# Point Mutations in a Minibinder for a Bacterial STAS Domain

The target is a STAS domain-containing protein from Pirellulaceae.

Target sequence: MNLEITSSKDNVVHVAIFGKVTQDATTRDVDRIAELLGAEAYSQNVLLNLRDTEMIDSSGIGWLLVCHKKFKENGGRMICYSAPPVVANVFRLMRMDLVFDSAANAAEAEKLAGVTSQE

Starting binder sequence: SESREEEIRRLIRRLEEKFRSSPDASQRSWEAYKKFFDKALRLARIYRRLGEEAEAKGPAGAEEAAIYRRQYEERLGALRWLARELIRRLEEQQ

Modelled complex:
Amino acid sequence: MNLEITSSKDNVVHVAIFGKVTQDATTRDVDRIAELLGAEAYSQNVLLNLRDTEMIDSSGIGWLLVCHKKFKENGGRMICYSAPPVVANVFRLMRMDLVFDSAANAAEAEKLAGVTSQE
Amino acid sequence: SESREEEIRRLIRRLEEKFRSSPDASQRSWEAYKKFFDKALRLARIYRRLGEEAEAKGPAGAEEAAIYRRQYEERLGALRWLARELIRRLEEQQ
Repeated sequence: MNLEITSSKDNVVHVAIFGKVTQDATTRDVDRIAELLGAEAYSQNVLLNLRDTEMIDSSGIGWLLVCHKKFKENGGRMICYSAPPVVANVFRLMRMDLVFDSAANAAEAEKLAGVTSQE
Repeated sequence: SESREEEIRRLIRRLEEKFRSSPDASQRSWEAYKKFFDKALRLARIYRRLGEEAEAKGPAGAEEAAIYRRQYEERLGALRWLARELIRRLEEQQ
């Protein structure tokens, strides 16, 4: 699992997730989001691009829940988008729409974040 | 006093009751959450056991034990939060 900042503008940060979001990938001694975005990571609007996410299991869902909780607690927001069919099926089965904000693509994700191009 | 795992199990039982009484909730969604919570609690208990095994190594295992303890605590915290959030959302439909 690799995380990469692909865009940082308009009070949102786009982060791409590559590979498998599974037990081996999510069992680390470092907060992957804070490592990438710094100490104020969870106070930001972070848009997670899942287009290149190969799969997710129960450990990966748990990791996303840990992240989501940290965003909620710190005034930021986590929005997932472009989930491929294998990930989208897990999200649908788990009714992640009751928990996570999700969108079909980047434009819809920015709309959910409240990005209107300019403030 | 109630352990963190016992609290989460109590919240899961309360969540089940809310799903049964909610006109918008489905048995398929509850079954998916039940399976998820069961697997997630099993994983958390594995982290607890791994942490205990690392602690048994003494100072040589201290760093490893801290990693597993943090994983255990974060996972339980997220499960507690999720159960409470779902209960809250279902109560808002009443």

Every structure and every outcome described here was computed; none was measured in an assay.

1. The first mutant carried Leu43Met on helix 2 of the binder, with the starting design as the reference. Relative to that reference, the mutation was predicted to be neutral for binding the target, and the reference stayed as it was. Leu43 had rested against the target's Ser59, whereas Met43 reached the target's Gln23 instead. Elsewhere, the binder's Arg75 lost a hydrogen bond to the target's Thr26, while the binder's Phe36 gained a contact with Gly62. The two side chains are both nonpolar and similar in size, which probably explains the small effect.

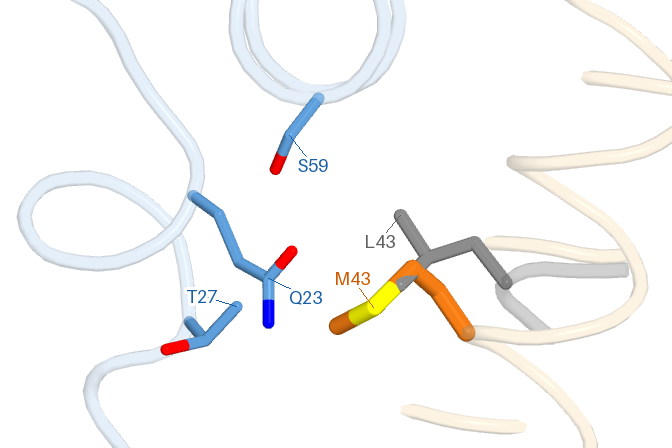
Leu43Met, with the old side chain in gray, the new one in orange and the target's Gln23, Thr27 and Ser59 in blue. Each close-up shows one of several predicted models, with close polar atoms joined by dashes; the text counts only contacts that most of the models share.

2. The second mutant combined Ala32Gly and Tyr33Leu on helix 2 with Glu74Arg on helix 3. Together these mutations in the binder were predicted to weaken binding to the target greatly, so the reference was kept. In the reference, Ala32 touched the target's Leu93. Tyr33 lay against Met94 and Met96, and its side chain hydrogen-bonded to the backbone of Met94 and Arg95. Glu74 contacted Val66 and formed a salt bridge with Lys70. The mutant could not be placed on the target with confidence, so its own contacts are unknown. Leucine cannot make tyrosine's side-chain hydrogen bonds, and arginine puts a positive charge near Lys70, but the trial does not separate the three changes.

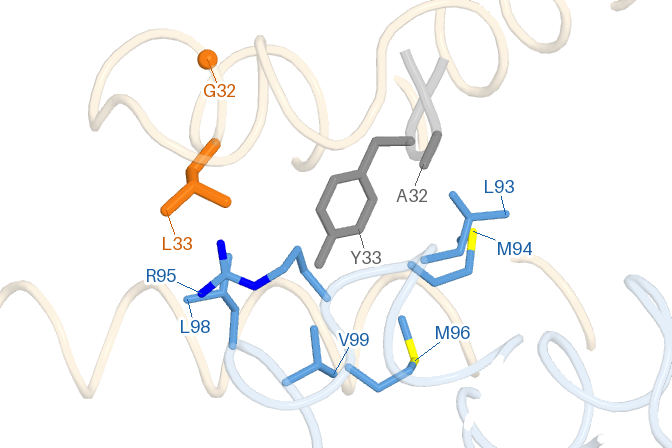
Tyr33Leu and Ala32Gly laid onto the earlier design's pose, near the target's Leu93, Met94, Arg95, Met96, Leu98 and Val99.

3. The third mutant changed one residue on helix 3, Glu74Lys. For the binder in complex with the target, this was modelled as a strongly affinity-reducing change, and the reference stood. Glu74 had paired its negative charge with the target's Lys70 while also touching Val66. No reliable arrangement was predicted for Lys74. The likely reason is charge: the mutation replaced an attraction to Lys70 with a repulsion.

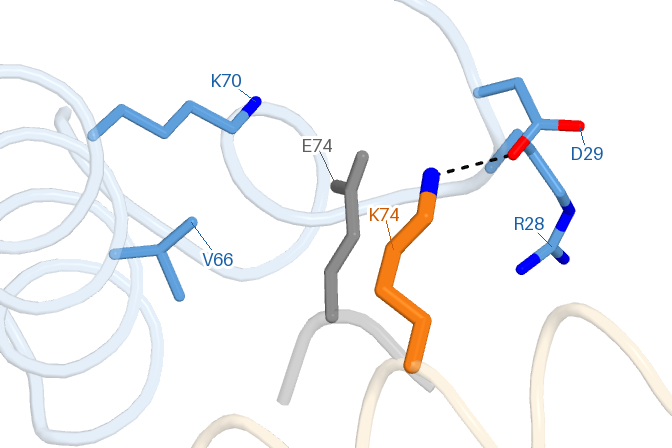
Glu74Lys, shown with the target's Arg28, Asp29, Val66 and Lys70.

4. The fourth mutant joined Ala32Ser and Lys39Ile on helix 2 to Leu82Tyr on helix 3. For this triple mutant, the interface with the target was predicted to bind far worse, and the reference did not change. Ala32 had touched the target's Leu93, Lys39 had made only a marginal contact with Ser58, and Leu82 had sat against Leu65 and Val99. The model gave no trustworthy position for the new side chains. Tyrosine is larger and more polar than leucine, which may have suited the nonpolar surface at Leu65 and Val99 poorly, though the blame cannot be assigned to one mutation.

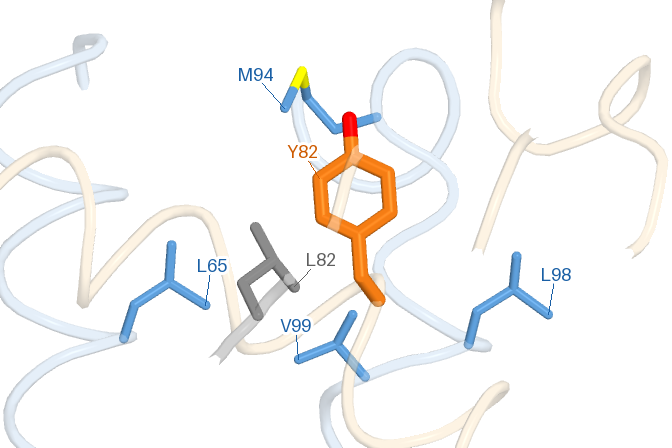
Leu82Tyr laid onto the earlier design's pose, beside the target's Leu65, Met94, Leu98 and Val99.

5. Consider Glu74Gln, Ala78Ser and Leu82Arg, all on helix 3, which as a set were predicted to worsen binding greatly. The reference was retained. Before mutation, Glu74 formed its salt bridge with the target's Lys70, Ala78 contacted Leu65 and Val66, and Leu82 contacted Leu65 and Val99. Afterward, the binder's placement was too uncertain to interpret. All three mutations made the binder less suited to its neighbors on paper, by removing a charge or by adding polarity beside nonpolar residues, but their separate shares remain unknown.

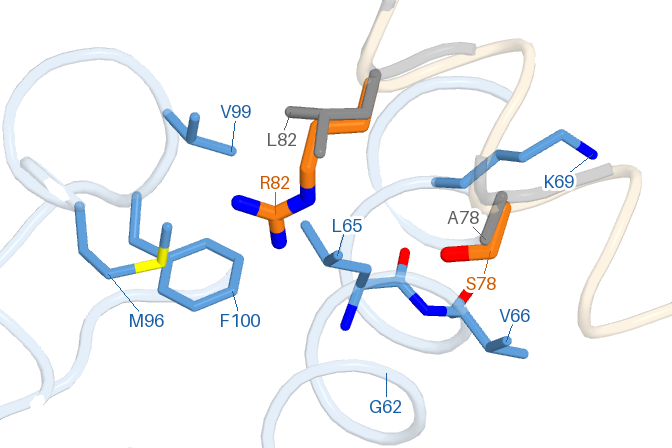
Leu82Arg and Ala78Ser laid onto the earlier design's pose, among the target's Gly62, Leu65, Val66, Lys69, Met96, Val99 and Phe100.

6. The sixth mutant carried Arg70Ser on helix 3. Relative to the reference, it was predicted to be detrimental to binding the target, and it was not carried forward. Arg70 had lain against the target's Asp29, but Ser70 made no lasting contact. The binder's Tyr33 also lost its hydrogen bond to the backbone of Arg95, and Arg75 lost its bond to Thr26. Serine is short and uncharged, so it probably could not replace arginine's attraction to the acidic Asp29.

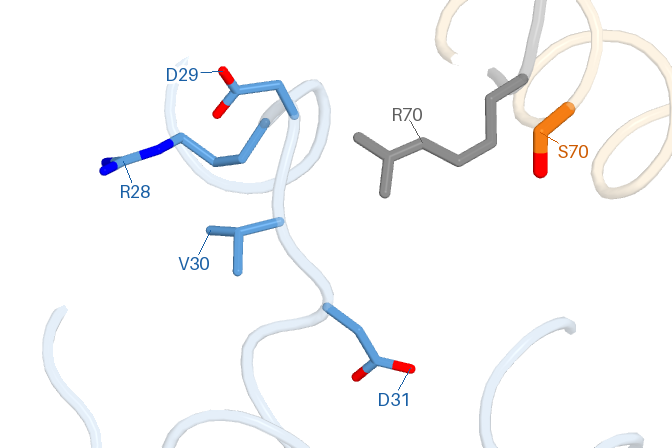
Arg70Ser, shown with the target's Arg28, Asp29, Val30 and Asp31.

7. The seventh mutant tested Leu82Gln alone on helix 3. This mutation in the binder was predicted to weaken binding to the target greatly, leaving the reference in place. Leu82 had filled a nonpolar spot against the target's Leu65 and Val99. With glutamine there, the modelled complex was no longer dependable. The polar amide was probably a poor match for those two nonpolar residues.

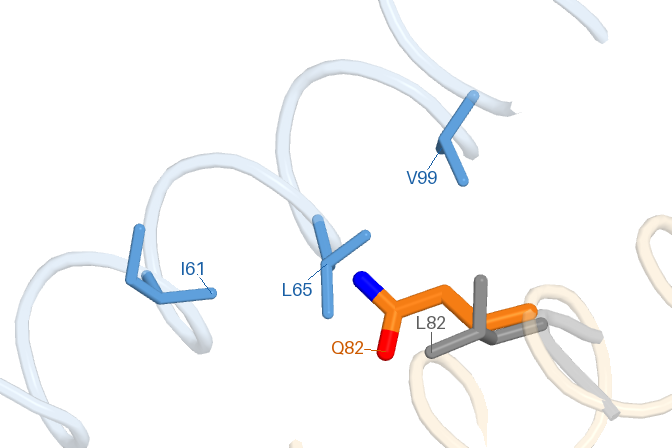
Leu82Gln laid onto the earlier design's pose, near the target's Ile61, Leu65 and Val99.

8. The eighth mutant brought together Tyr33His and Phe36Tyr on helix 2 and Arg70Gln on helix 3. For the binder in complex with the target, this combination was computed to be an affinity-reducing change, so the reference held. Tyr33 had contacted the target's Met94 and Met96 and bonded to the backbone of Met94 and Arg95. Phe36 had packed among Ile61, Leu65 and Met94, and Arg70 had touched Asp29. The mutant's contacts could not be assigned confidently. Phe36Tyr added a polar hydroxyl near nonpolar residues, and Arg70Gln removed a positive charge near Asp29. Either could have contributed.

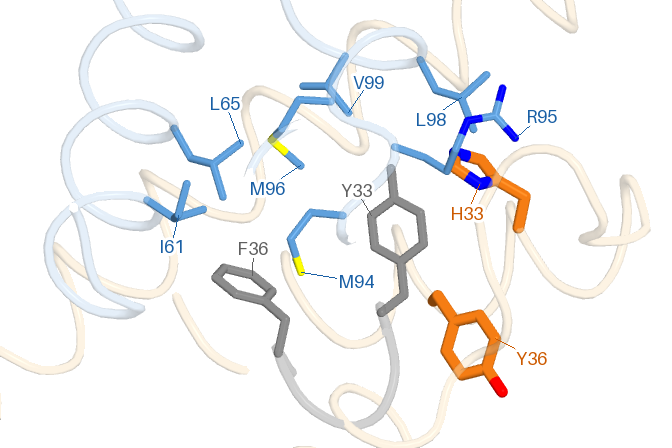
Phe36Tyr and Tyr33His laid onto the earlier design's pose, near the target's Ile61, Leu65, Met94, Arg95, Met96, Leu98 and Val99.

9. The ninth mutant contained Tyr33Asp on helix 2 and Ile67Arg and Glu74Trp on helix 3. For this mutant, the interface with the target was predicted to bind far worse, and the reference was unchanged. Tyr33 and Glu74 had made the contacts already described, while Ile67 had rested against the target's Asp29. None of the three replacements could be located with confidence. Tryptophan carries no charge to pair with Lys70, a plausible part of the loss, but the other two mutations may have mattered as much.

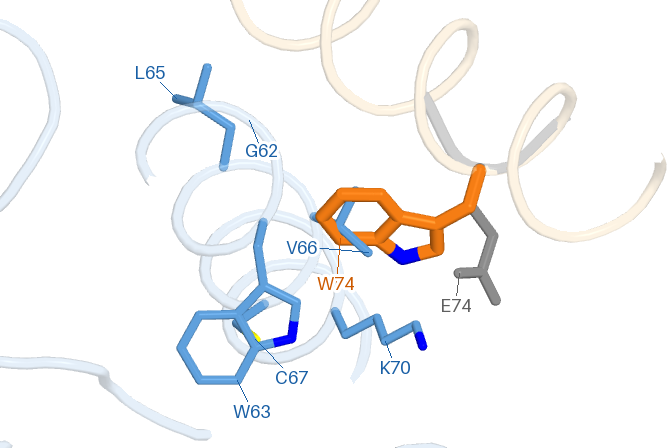
Glu74Trp laid onto the earlier design's pose, near the target's Gly62, Trp63, Leu65, Val66, Cys67 and Lys70.

10. Consider Ala25Asp, Ala40Met and Leu50Lys, all on helix 2, which together were predicted to improve binding. This triple mutant became the new reference. None of the original residues had made a steady contact with the target. Met40 now reached the target's Ser58 and Ser59, while Asp25 and Lys50 still touched nothing steadily. The binder's Leu43 gave up its contact with Ser59. Methionine's longer side chain plausibly helped by covering more of the target, but no variant isolated it from the other two mutations.

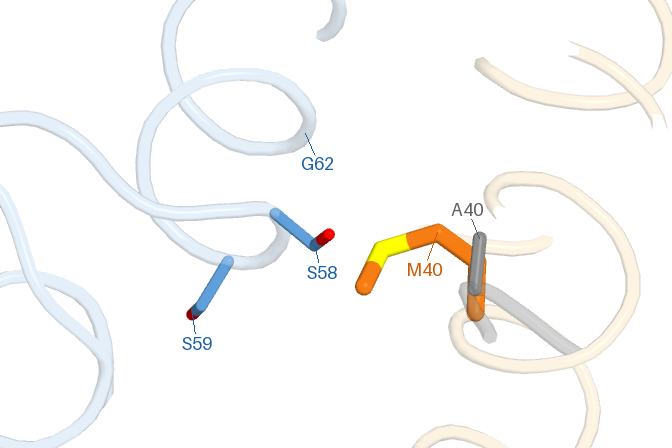
Ala40Met, shown with the target's Ser58, Ser59 and Gly62.

11. The eleventh mutant added Tyr47Leu on helix 2. Relative to the reference, it was predicted to be beneficial for binding the target, and it was carried forward as the new reference. Tyr47 had lain against the target's Thr27, and Leu47 showed no steady contact in this model. The binder's Phe36 gained a contact with Gly62, while Arg75 lost one with the same residue. These contacts do not explain the gain.

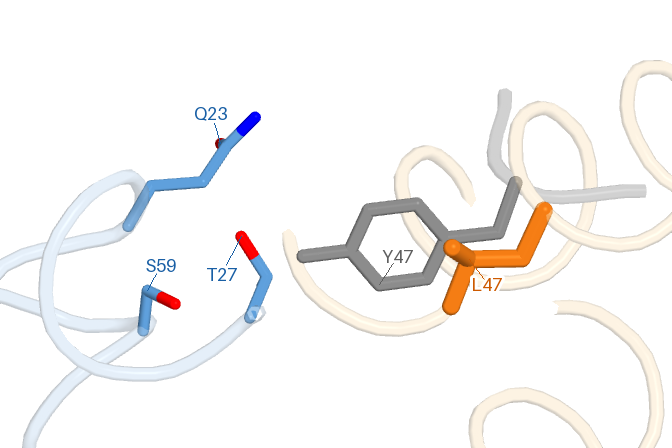
Tyr47Leu, shown with the target's Gln23, Thr27 and Ser59.

12. The twelfth mutant added Gln71Asn on helix 3. This mutation in the binder was predicted to strengthen binding to the target, and the mutant became the reference. The side chain of Gln71 had hydrogen-bonded to the backbone of the target's Thr27 and Arg28 and touched Thr27. Asn71 bonded instead to the backbone of Asp29. On helix 2, the binder's Ser29 and Tyr33 shifted toward Arg95, while Ala32 lost its contact with Leu93. Asparagine keeps the amide on a shorter side chain, which may have favored the new partner.

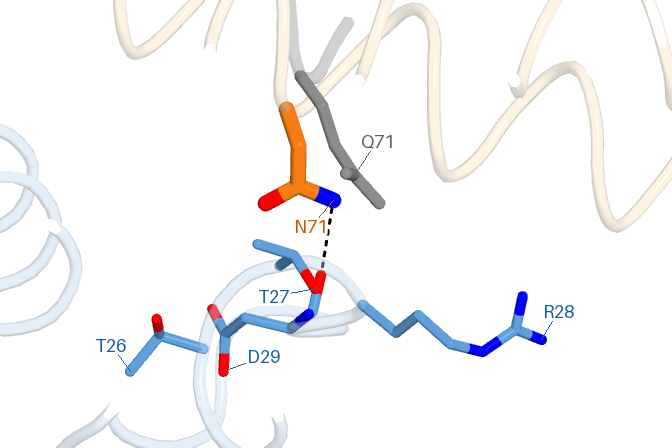
Gln71Asn, shown with the target's Thr26, Thr27, Arg28 and Asp29.

13. The thirteenth mutant combined Ser29Ala on helix 2 with Glu64Ala and Glu74Asp on helix 3. For the binder in complex with the target, this set was predicted to be a strongly affinity-reducing change, and the reference was kept. Ser29 had hydrogen-bonded to the target's Arg95, but Ala29 grazed only Leu93 and Arg95. Glu64 had formed a salt bridge with Arg28, and Ala64 made no steady contact. Asp74 preserved both the contact with Val66 and the salt bridge with Lys70. The lost polar and charged partners at positions 29 and 64 are therefore the likelier causes, though neither was tested alone.

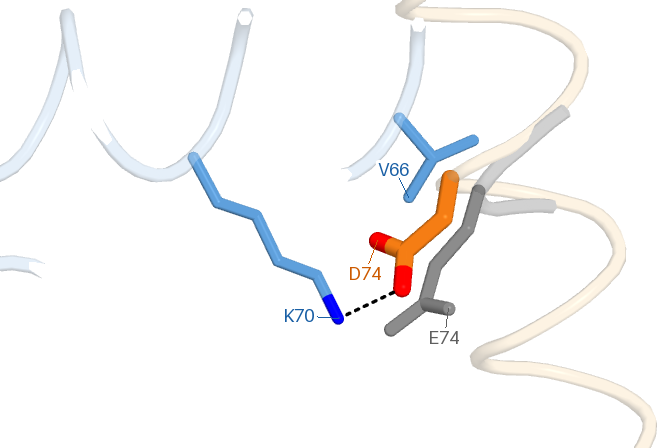
Glu74Asp, shown with the target's Val66 and Lys70.

14. The fourteenth mutant carried Ile46Leu on helix 2. For this variant, the interface with the target was predicted to bind no differently, so the reference remained. Ile46 had made no steady contact, and Leu46 only grazed the target's Gln23. The binder's Trp81 gained a contact with Lys72. Isoleucine and leucine are nonpolar and equal in size, which fits the absence of a clear effect.

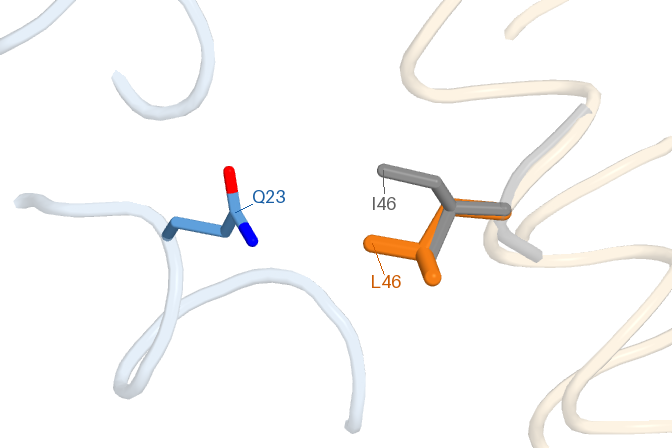
Ile46Leu, shown with the target's Gln23.

15. Consider Asn71Asp on helix 3, which was predicted to worsen binding greatly. The reference stayed in place. Asn71 had hydrogen-bonded to the backbone of the target's Asp29. Asp71 lost that bond and lay against Arg28, and the binder as a whole moved on the target. Ser29 and Tyr33 also gave up their contacts with Arg95. A likely reason is that the mutation placed a negative charge near the target's own acidic Asp29.

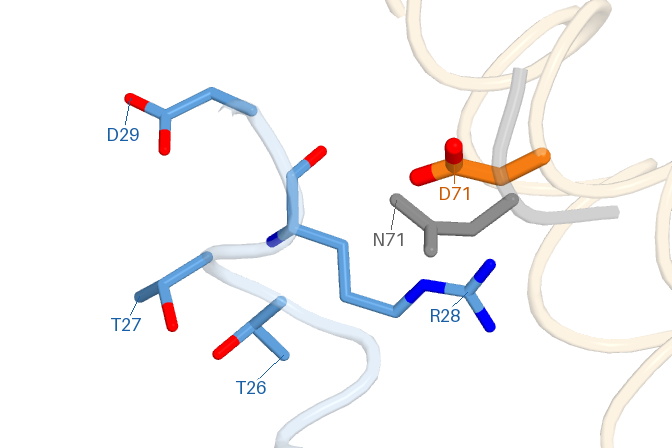
Asn71Asp, shown with the target's Thr26, Thr27, Arg28 and Asp29.

16. The sixteenth mutant carried Lys39Asp on helix 2. Relative to the reference, it was predicted to be detrimental to binding the target, and it was not adopted. Lys39 had rested against the target's Ser58. Asp39 kept that contact and added a hydrogen bond to Ser58, so the local change does not explain the result. Farther along the helix, the binder's Ser29 and Tyr33 lost their contacts with Arg95, which may have offset the gain.

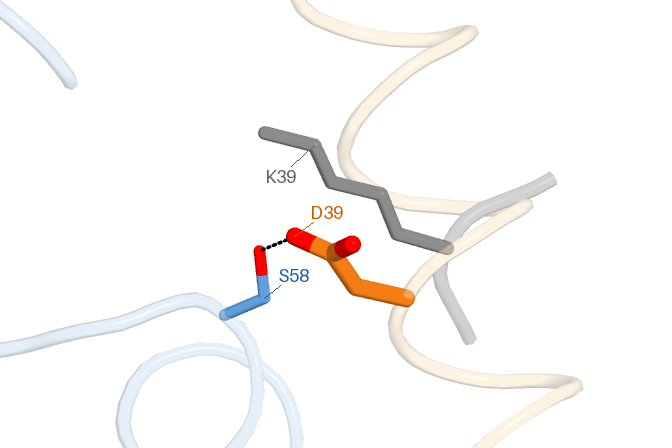
Lys39Asp, shown with the target's Ser58.

The best design overall was the mutant from the twelfth trial, carrying Ala25Asp, Ala40Met, Tyr47Leu, Leu50Lys and Gln71Asn. It was predicted to bind far better than the starting design.

Final binder sequence: SESREEEIRRLIRRLEEKFRSSPDDSQRSWEAYKKFFDKMLRLARILRRKGEEAEAKGPAGAEEAAIYRRNYEERLGALRWLARELIRRLEEQQ

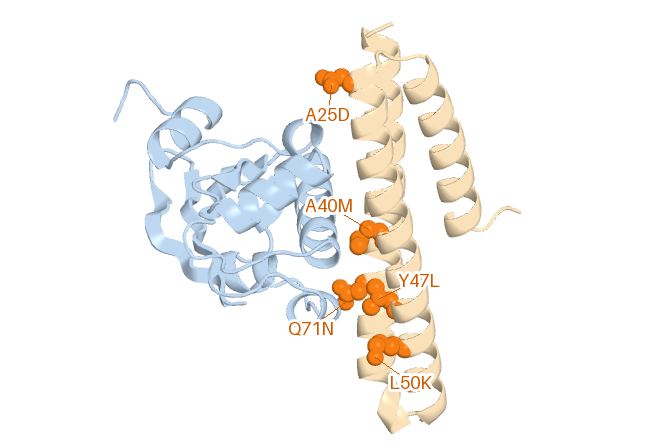
The whole final complex, with the target in pale blue, the binder in pale orange and the side chains that differ from the start as orange spheres.

**What this target wants from a binder**

The predictions favor two binder helices that match nonpolar side chains to the target's nonpolar surface and charged ones to its charged rim. At position 82, leucine suits the target's Leu65 and Val99. Glutamine alone was predicted to be far worse, and tyrosine and arginine appeared only in failing combinations. Phe36, Ala78 and Trp81 contact the same nonpolar region, although Trp81 was never varied and the other two were changed only alongside other residues.

Position 74 favors an acid facing the target's Lys70. Lysine there was strongly disfavored. Aspartate kept the salt bridge, but its own effect remains unresolved. Position 70 favors arginine near Asp29, since serine was predicted to be worse. Position 71 favors a neutral amide, with asparagine ahead of glutamine and aspartate strongly disfavored.

On helix 2, position 43 accepts leucine or methionine, position 47 favors leucine over tyrosine, and position 39 favors lysine over aspartate. Met40 is promising but was not tested by itself. Tyr33, Ser29 and Glu64 also make polar or charged contacts worth keeping, though their individual importance is unproven. The predictions advise against polar replacements at Leu82, a positive charge facing Lys70 and a negative charge beside Asp29.